Substitutions in an antibody Fv against angiotensin-converting enzyme 2

The target was a protein annotated as angiotensin-converting enzyme 2 from Epidendroideae, possibly a single domain of it.

Target sequence (residues named without a prefix): MSESPASYIRMVQHLIEKCLLHRMNKEECIDALNKHANIKPVITSTVWGELEKENGEFFEAYERERQNQTTEAKAAEKVIEEPARNED

Starting Fv (heavy chain H: and light chain L:, each numbered sequentially): VH: QVQLVQSGAEVKKPGASVKVSCKASGYTFTTYYLHWVRQAPGQGLEWMGYIDADDGDTKYAQNFQDRVTMTRDTSISTAYMELSRLRSDDTAVYYCARQRLLGIIRTFDYWGQGTTVTVSS VL: DIVMSQSPSSLSASVGDRVTITCKSSQSILYEPLGLNRLAWYQQKPGKSPKLLIYWASLLRSGVPDRFSGSGSGTDFTLTISSLQPEDFATYYCQQGESPITFGQGTKLEIK

Predicted complex (target, then binder):
């Protein structure tokens, strides 16, 4: 699927977005992508950091909402997939 | 410092085509979607479509579907929008705009300066 | 397509006034997976390109003065300027982020 470094980064960004939809924090996302998508933790951590820099307000609100709810480990196996990378 | 710099103003006759360029700098071009939005004189903003700068995939607004073509050249970090069969009501300022990362956040954080296209006989 | 209706279409106000601009969507723009509304607000000054102020209905973009705030849910949304400044003279647009993307018709704010 990934054919270039840019395509690979886009895939990691998309997978991180799926982790966010499952209410995962950074550490949970790193573990899920390493375990289920074979992505090295340093790559996920770096891409997560870049997303936070661009979307700091969103990530602050997201983390607050996570801490206000009992966070249960979600099945990371649902993170895997590629139907659409941009919603139409 | 992210910049989107567009090509200069165009004057066209009805029936012609126009191709507007949008050169990106200050970020990794292929990691973002670029959108095109136009604004007729005294009017609001109208979304025209987007291109994925990575693979060139496009989505067009339905009322432009048969007249618009969006392309990009990754070697020079430039996106293009071509509108054919121009009519007088295509007179507008045409903007390129970068979609923020996280595809679920469908907003535009940086905009080009705009390109005025005037269609007159 | 989701129609975005803004009101008023124009208004005049004095420096220091509290200003409220309303945007209504023709259907829900709630992004169910996160429980957040896909609504953004832009400011456009004459001869300039739009500038993003607020996204997800209420999140203020970094660098935007905190006199700007957004609220609302479902189909009814509001942009508020708590103490109007001379530089706030502009046209304001709401935008929904569902598919396809559509904008409100704009609200022109004139400073008395």
């Amino acid at each position: 699927m990934s054919e270039s470094p840019a395509s690979y980064i886009r895939m990691v960004q998309h997978l991180i977005e799926k982790c966010l939809l499952h209410r995962m924090n950074k550490e949970e996302c790193i573990d899920a992508l390493n375990k289920h998508a074979n992505i090295k933790p340093v790559i996920t951590s770096t891409v997560w950091g870049e997303l936070e820099k661009e979307n700091g307000e969103f990530f602050e609100a997201y983390e607050r909402e996570r801490q206000n709810q009992t966070t249960e480990a979600k099945a990371a196996e649902k993170v895997i997939e590629e139907p659409a990378r941009n919603e139409d | 410092q992210v910049q989107l710099v567009q090509s200069g103003a165009e004057v066209k006759k009805p029936g012609a085509s126009v191709k507007v360029s949008c050169k990106a700098s200050g970020y990794t071009f292929t990691t973002y979607y670029l959108h095109w939005v136009r604004q007729a004189p005294g009017q609001g903003l109208e979304w025209m479509g987007y291109i994925d700068a990575d693979d060139g995939d496009t989505k067009y607004a339905q009322n432009f579907q048969d007249r618009v073509t969006m392309t990009r050249d990754t070697s020079i970090s430039t996106a293009y929008m071509e509108l054919s069969r121009l009519r007088s009501d295509d007179t507008a300022v045409y903007y390129c705009a970068r979609q923020r990362l996280l595809g679920i956040i469908r907003t535009f954080d940086y905009w080009g300066q705009g390109t005025t296209v005037t269609v007159s006989s | 397509d989701i129609v975005m209706s803004q009101s008023p279409s124009s208004l005049s106000a004095s420096v220091g006034d509290r200003v409220t601009i309303t945007c209504k969507s023709s259907q829900s723009i709630l992004y169910e997976p996160l429980g957040l509304n896909r609504l953004a607000w832009y400011q456009q000054k004459p001869g300039k390109s739009p500038k993003l102020l607020i996204y997800w209905a209420s999140l203020l973009r970094s660098g935007v003065p905190d006199r700007f705030s957004g609220s609302g849910s479902g189909t009814d949304f509001t942009l508020t300027i708590s103490s109007l400044q001379p530089e706030d003279f502009a046209t304001y647009y709401c935008q929904q982020g569902e598919s396809p993307i559509t904008f409100g018709q704009g609200t022109k704010l004139e400073i008395k």

All structures and binding changes came from computational assessment of predicted interfaces, and none was measured.

Trial 1. Against the target, the H:Ile104Phe form was predicted to perform far better than the starting design. The isoleucine in CDR-H3 had only grazed Glu17, whereas the phenylalanine lay against Glu17, Leu20, Leu21 and Phe58. Its ring probably covered a largely hydrophobic patch on the target's helices that the smaller side chain had left open. This variant became the incumbent.

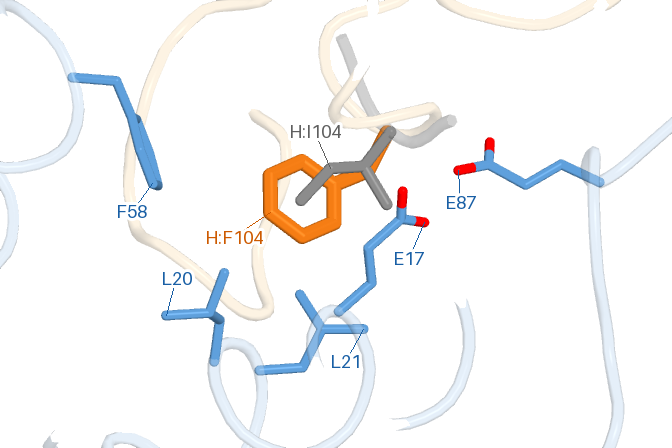
H:Ile104Phe near Glu17, Leu20, Leu21 and Phe58, with the old side chain in gray, the new one in orange and target residues in blue. Dashes in these pictures mark polar contacts in a single prediction; the text goes by what most predictions agree on, which may be fewer bonds.

Trial 2. With the H:Phe104Leu substitution, binding was expected to decrease sharply relative to the incumbent. The ring had reached Glu17, Leu20, Leu21 and Phe58, but the leucine variant could not be placed reliably on the target, leaving no new contacts to inspect. Since isoleucine had also fared poorly, hydrophobicity alone seemed insufficient here. H:Phe104 was retained.

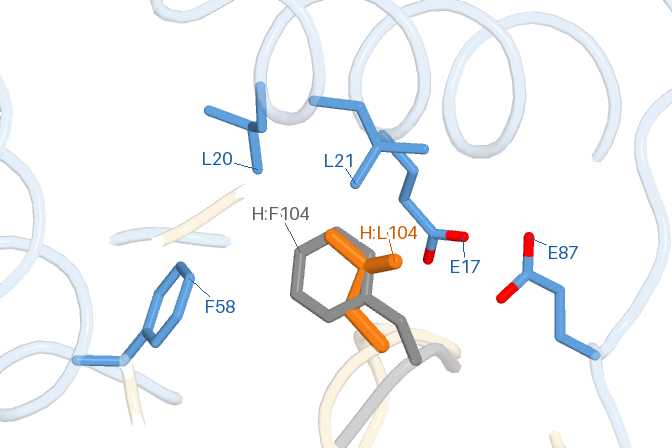
H:Phe104Leu with target residues Glu17, Leu20, Leu21 and Phe58.

Trial 3. For L:Leu59His, the predicted effect was strongly unfavorable for binding. The CDR-L2 leucine had rested against Glu57, Phe58 and Ala61, all of which histidine only skimmed. Salt bridges from H:Arg98 to Glu54 and from L:Arg38 to Glu87 also disappeared. The more polar imidazole was probably a poor match for this helical surface, and leucine stayed.

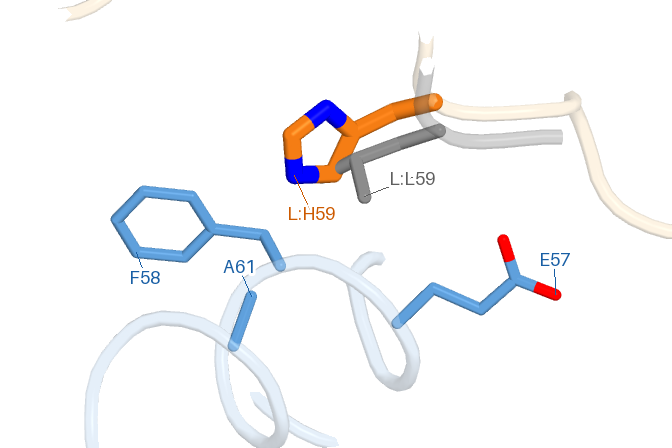
L:Leu59His beside target residues Glu57, Phe58 and Ala61.

Trial 4. The H:Leu102Tyr form was computed to perform far worse than the incumbent. This CDR-H3 leucine had nestled among Glu17, Leu20, Leu51, Asn55, Phe58 and Phe59. No dependable model of the complex emerged with tyrosine, so any explanation was tentative, but a rigid ring tipped with a hydroxyl may not have fitted so crowded a site. The substitution was dropped.

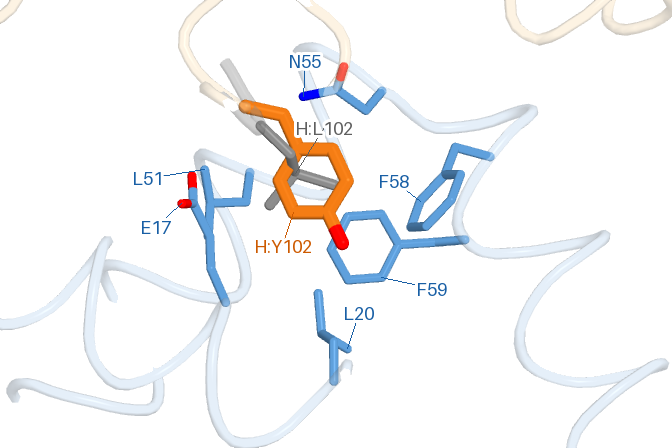
H:Leu102Tyr among target residues Glu17, Leu20, Leu51, Asn55, Phe58 and Phe59.

Trial 5. Once H:Arg100Gly was introduced, binding was expected to decrease relative to the incumbent. The CDR-H3 arginine had hydrogen-bonded to Asn55 and the backbone of Glu54, while glycine made no lasting contact. Nearby, H:Leu101 lost its backbone hydrogen bond to Asn55 and H:Leu102 lost touch with Leu20. Glycine may therefore have loosened the loop as well as removing a hydrogen-bond donor. Arginine was kept.

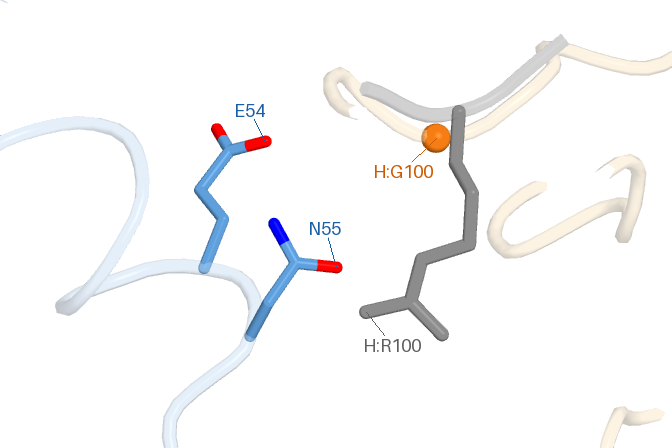
H:Arg100Gly next to target residues Glu54 and Asn55.

Trial 6. For H:Asp54Leu, the modelled effect was favorable for binding. In CDR-H2, the aspartate's hydrogen bond to Ser7 gave way to leucine packing against Ala6 and Arg10. Elsewhere, H:Thr31 gained a backbone hydrogen bond to Arg10. Arginine has a hydrocarbon stem beneath its charged tip, and covering that stem and the nearby alanine plausibly outweighed the lost polar contact. The variant became the incumbent.

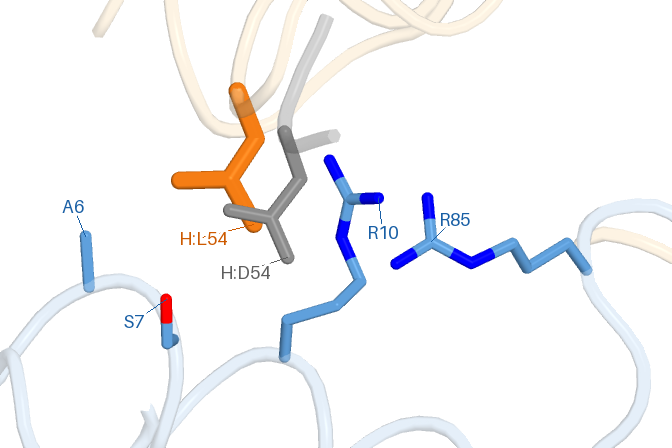
H:Asp54Leu with target residues Ala6, Ser7, Arg10 and Arg85.

Trial 7. Against the target, the H:Ile105Glu form was predicted to perform worse than the incumbent. The CDR-H3 isoleucine had leaned on Phe58, whereas glutamate made only glancing contact with Asn55 and Phe58. Placing a carboxylate beside a nonpolar ring, with no positive partner on the target, probably cost more than the new contacts between H:Leu101 and Gln13 returned. Isoleucine remained.

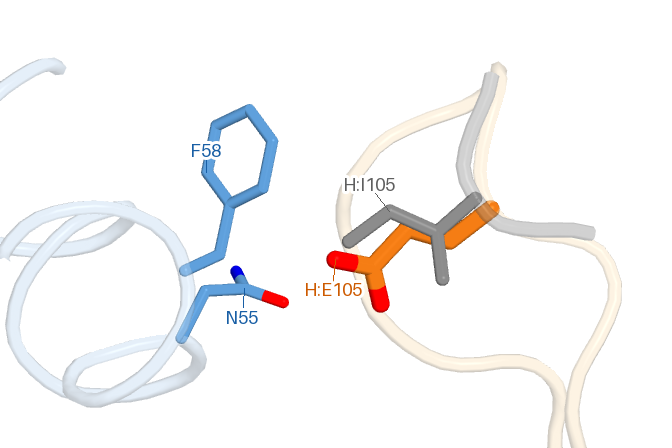
H:Ile105Glu beside target residues Asn55 and Phe58.

Trial 8. With L:Tyr31Asn in place, binding was expected to fall far below that of the incumbent. The CDR-L1 tyrosine had lain against Leu21, but asparagine found no consistent partner, and the hydrogen bond from L:Ser99 to Asp88 was lost too. The short, polar side chain apparently could not replace the ring as a cover for Leu21. The substitution was discarded.

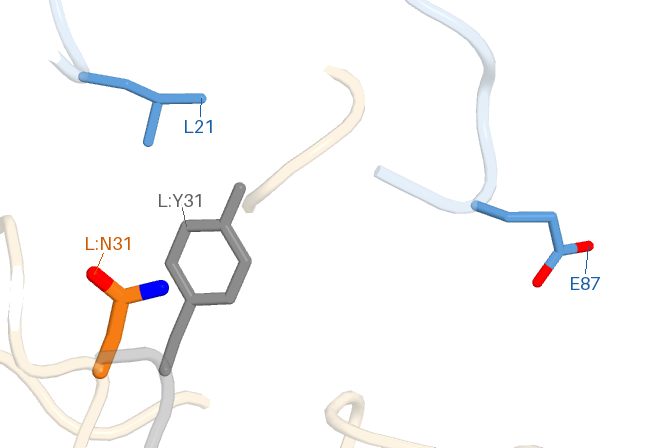
L:Tyr31Asn with target residues Leu21 and Glu87.

Trial 9. For H:Leu54Ile, the predicted effect was roughly neutral for binding. Isoleucine preserved the CDR-H2 contacts with Ala6 and Arg10 and added Ser7. Around it, H:Tyr33 came against Arg10, while H:Thr30 lost its backbone hydrogen bond to that residue. The site seemed to accept an aliphatic side chain with either branching pattern, and the incumbent kept its leucine.

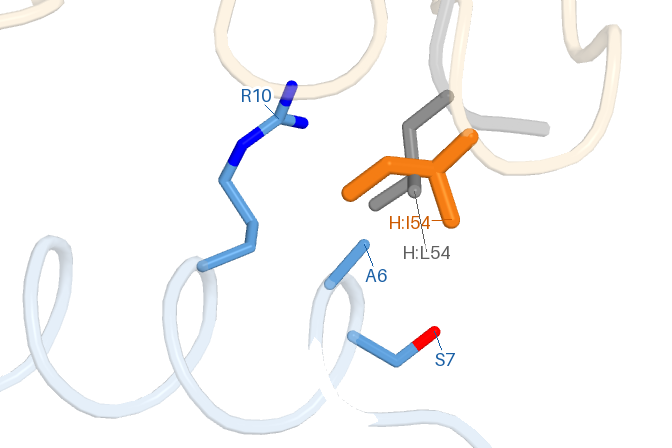
H:Leu54Ile near target residues Ala6, Ser7 and Arg10.

Trial 10. The H:Lys59Asp form was computed to perform on a par with the incumbent. The CDR-H2 lysine had touched Asp88 at the target's C-terminus, while aspartate held no persistent contact. The salt bridge from H:Asp57 to Arg85 also vanished. That a charge reversal mattered so little suggested that these contacts with the target's tail contributed little. Lysine was carried forward.

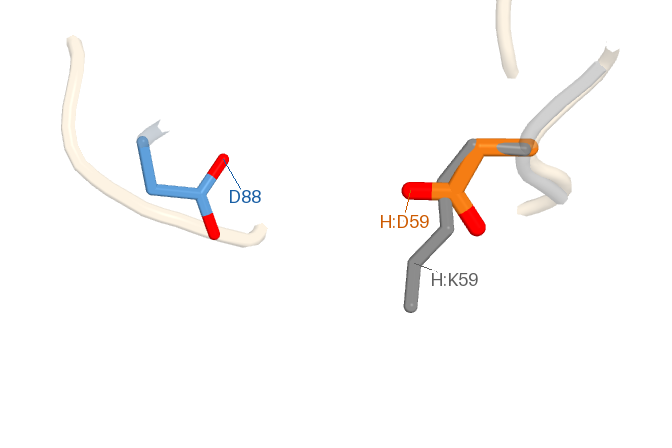
H:Lys59Asp with target residue Asp88.

Trial 11. Once L:Leu36Lys was introduced, binding was expected to increase relative to the incumbent. The CDR-L1 leucine had scarcely reached Phe58, whereas lysine formed a salt bridge with Glu65 farther along the same helix. L:Leu34 also gained contact with Arg23, although H:Leu102 drew away from Glu17. The benefit probably came from exchanging an underused hydrophobic residue for a complementary charge. This variant became the incumbent.

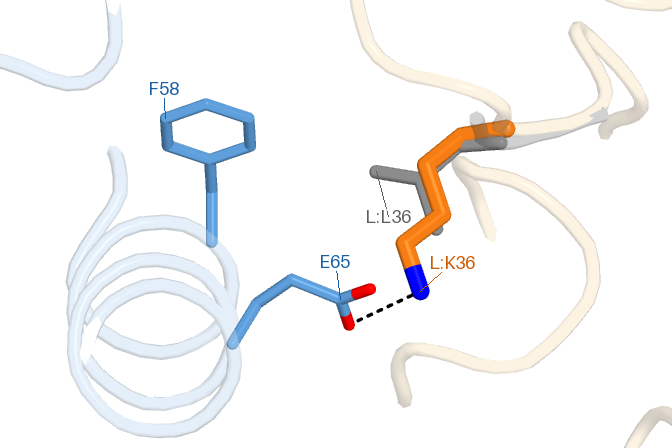
L:Leu36Lys beside target residues Phe58 and Glu65.

Trial 12. Against the target, the L:Tyr55Trp form was predicted to perform about as well as the incumbent. This framework tyrosine had rested on Glu57 and hydrogen-bonded to it and to the backbone of Phe58. Tryptophan gave up those bonds but spread across Asn55, Glu57 and Phe58, and its broader surface may have compensated. Tyrosine was retained.

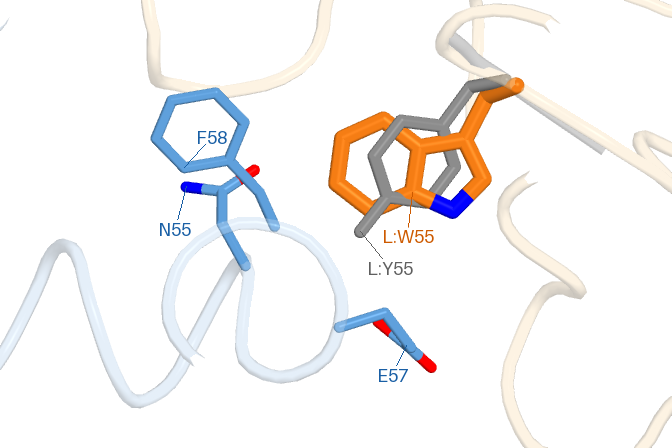
L:Tyr55Trp with target residues Asn55, Glu57 and Phe58.

Trial 13. For H:Leu102Phe, the modelled effect was unfavorable for binding. Phenylalanine kept the CDR-H3 leucine's contacts with Leu51, Asn55, Phe58 and Phe59 and extended to Glu17 and Leu20. However, H:Tyr32 lost its packing against Glu54, and H:Tyr33 and H:Tyr50 lost interactions with Asn86. Together with the tyrosine result in trial 4, this suggested that a ring here disturbed the seating of the surrounding loops. Leucine stayed.

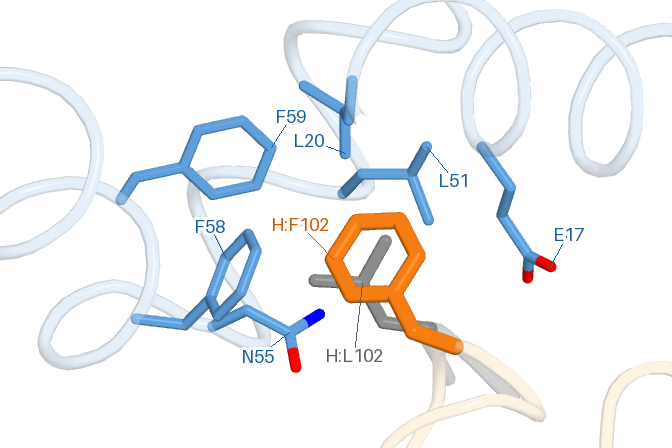
H:Leu102Phe among target residues Glu17, Leu20, Leu51, Asn55, Phe58 and Phe59.

Trial 14. With the L:Pro33Trp substitution, binding was expected to stay level with the incumbent. Like the CDR-L1 proline, tryptophan touched Leu21 and made a backbone hydrogen bond to Arg23, and it additionally reached Ile80, Glu82 and Pro83. The extra surface brought no clear predicted gain, perhaps because that C-terminal stretch was mobile. The substitution was not adopted.

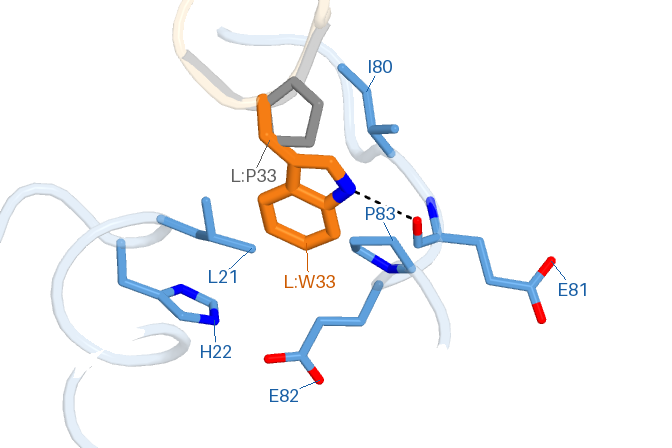
L:Pro33Trp near target residues Leu21, Ile80, Glu82 and Pro83.

Trial 15. For H:Leu101His, the computed effect was about neutral for binding. Histidine maintained the CDR-H3 leucine's packing against Leu51 and Glu54 and its backbone hydrogen bond to Glu54, and added a side-chain hydrogen bond to that glutamate. Meanwhile, H:Thr30 and H:Thr31 lost their backbone bonds to Arg10, so gains and losses may have cancelled. The incumbent was unchanged.

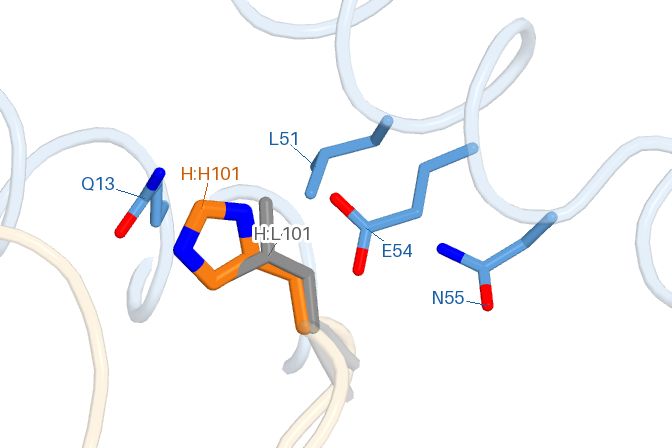
H:Leu101His with target residues Gln13, Leu51, Glu54 and Asn55.

Trial 16. The H:Tyr32Arg form was predicted to perform on a par with the incumbent. The CDR-H1 tyrosine had lain against Glu54 and hydrogen-bonded to it. Arginine formed a salt bridge there instead, but the existing bridge from H:Arg98 to Glu54 disappeared. The glutamate seemed merely to have changed partners, and tyrosine was kept.

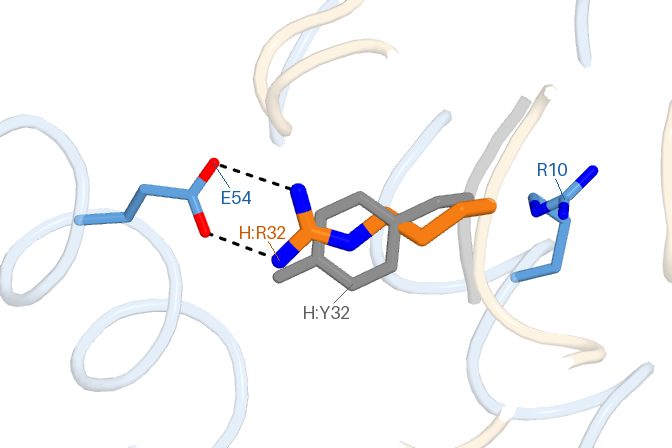
H:Tyr32Arg beside target residues Arg10 and Glu54.

Trial 17. Once L:Tyr55Arg was introduced, binding was expected to decrease relative to the incumbent. At this framework position, arginine formed a salt bridge with Glu57 and a hydrogen bond to Asn55, but lacked the tyrosine's packing against Glu57 and its bond to the Phe58 backbone. L:Ser62 also lost its backbone hydrogen bond to Glu57. Because tryptophan had been tolerated, an aromatic face appeared more useful here than charge pairing. The substitution was set aside.

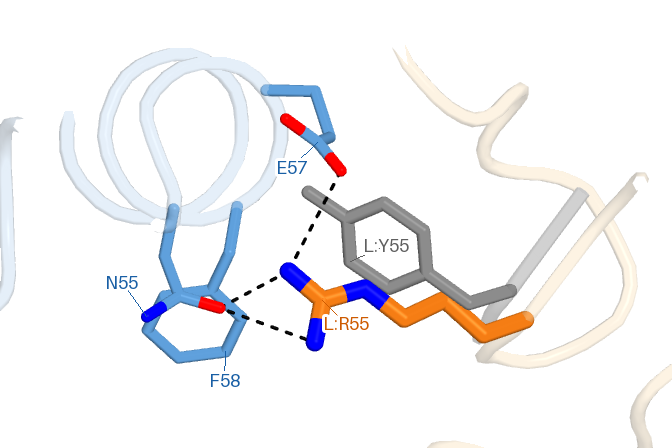
L:Tyr55Arg with target residues Asn55, Glu57 and Phe58.

The best design overall was the incumbent established in trial 11, carrying H:Ile104Phe, H:Asp54Leu and L:Leu36Lys. It was predicted to bind far better than the starting Fv, and its interface was modelled with confidence.

Final Fv: VH: QVQLVQSGAEVKKPGASVKVSCKASGYTFTTYYLHWVRQAPGQGLEWMGYIDALDGDTKYAQNFQDRVTMTRDTSISTAYMELSRLRSDDTAVYYCARQRLLGFIRTFDYWGQGTTVTVSS VL: DIVMSQSPSSLSASVGDRVTITCKSSQSILYEPLGKNRLAWYQQKPGKSPKLLIYWASLLRSGVPDRFSGSGSGTDFTLTISSLQPEDFATYYCQQGESPITFGQGTKLEIK

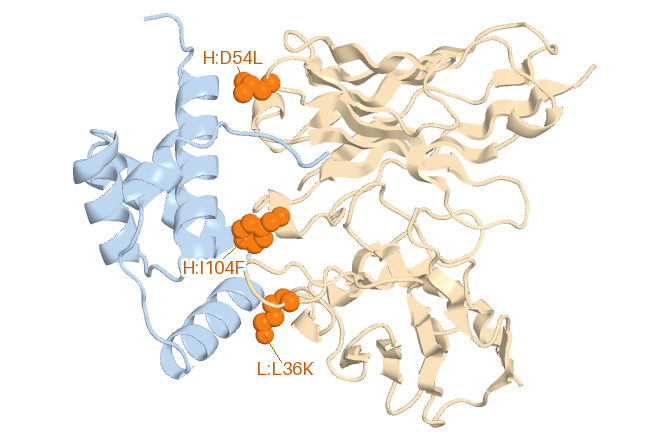
The whole final complex, with the target in pale blue, the binder in pale orange and the side chains that differ from the start as orange spheres.

Against this target, the predictions favored closely fitted hydrophobic coverage of the helical surface around Leu20, Leu21, Leu51 and Phe58. That meant phenylalanine at H:104, leucine at H:102 and L:59, isoleucine at H:105, and a tyrosine ring at L:31 over Leu21. Shape appeared to matter as much as hydrophobicity, since phenylalanine outperformed leucine at H:104 while the order was reversed at H:102.

Around that core, the predictions favored an aliphatic residue at H:54 against Ala6 and Arg10, lysine at L:36 opposite Glu65, a hydrogen-bonding arginine at H:100 beside Glu54 and Asn55, and an aromatic residue at L:55 against Glu57. Positions H:32, H:59, H:101 and L:33 each tolerated the alternative tried, and neither extending nor trimming contact with the target's tail at L:33 or H:59 made a clear difference.

The predictions disfavored polar or charged replacements at L:31, L:59 and H:105, rings at H:102, loss of the ring at H:104 or L:55, and glycine at H:100. A new salt bridge improved predicted binding where it replaced a marginal contact, but not where it displaced an existing bridge or a well-seated aromatic side chain.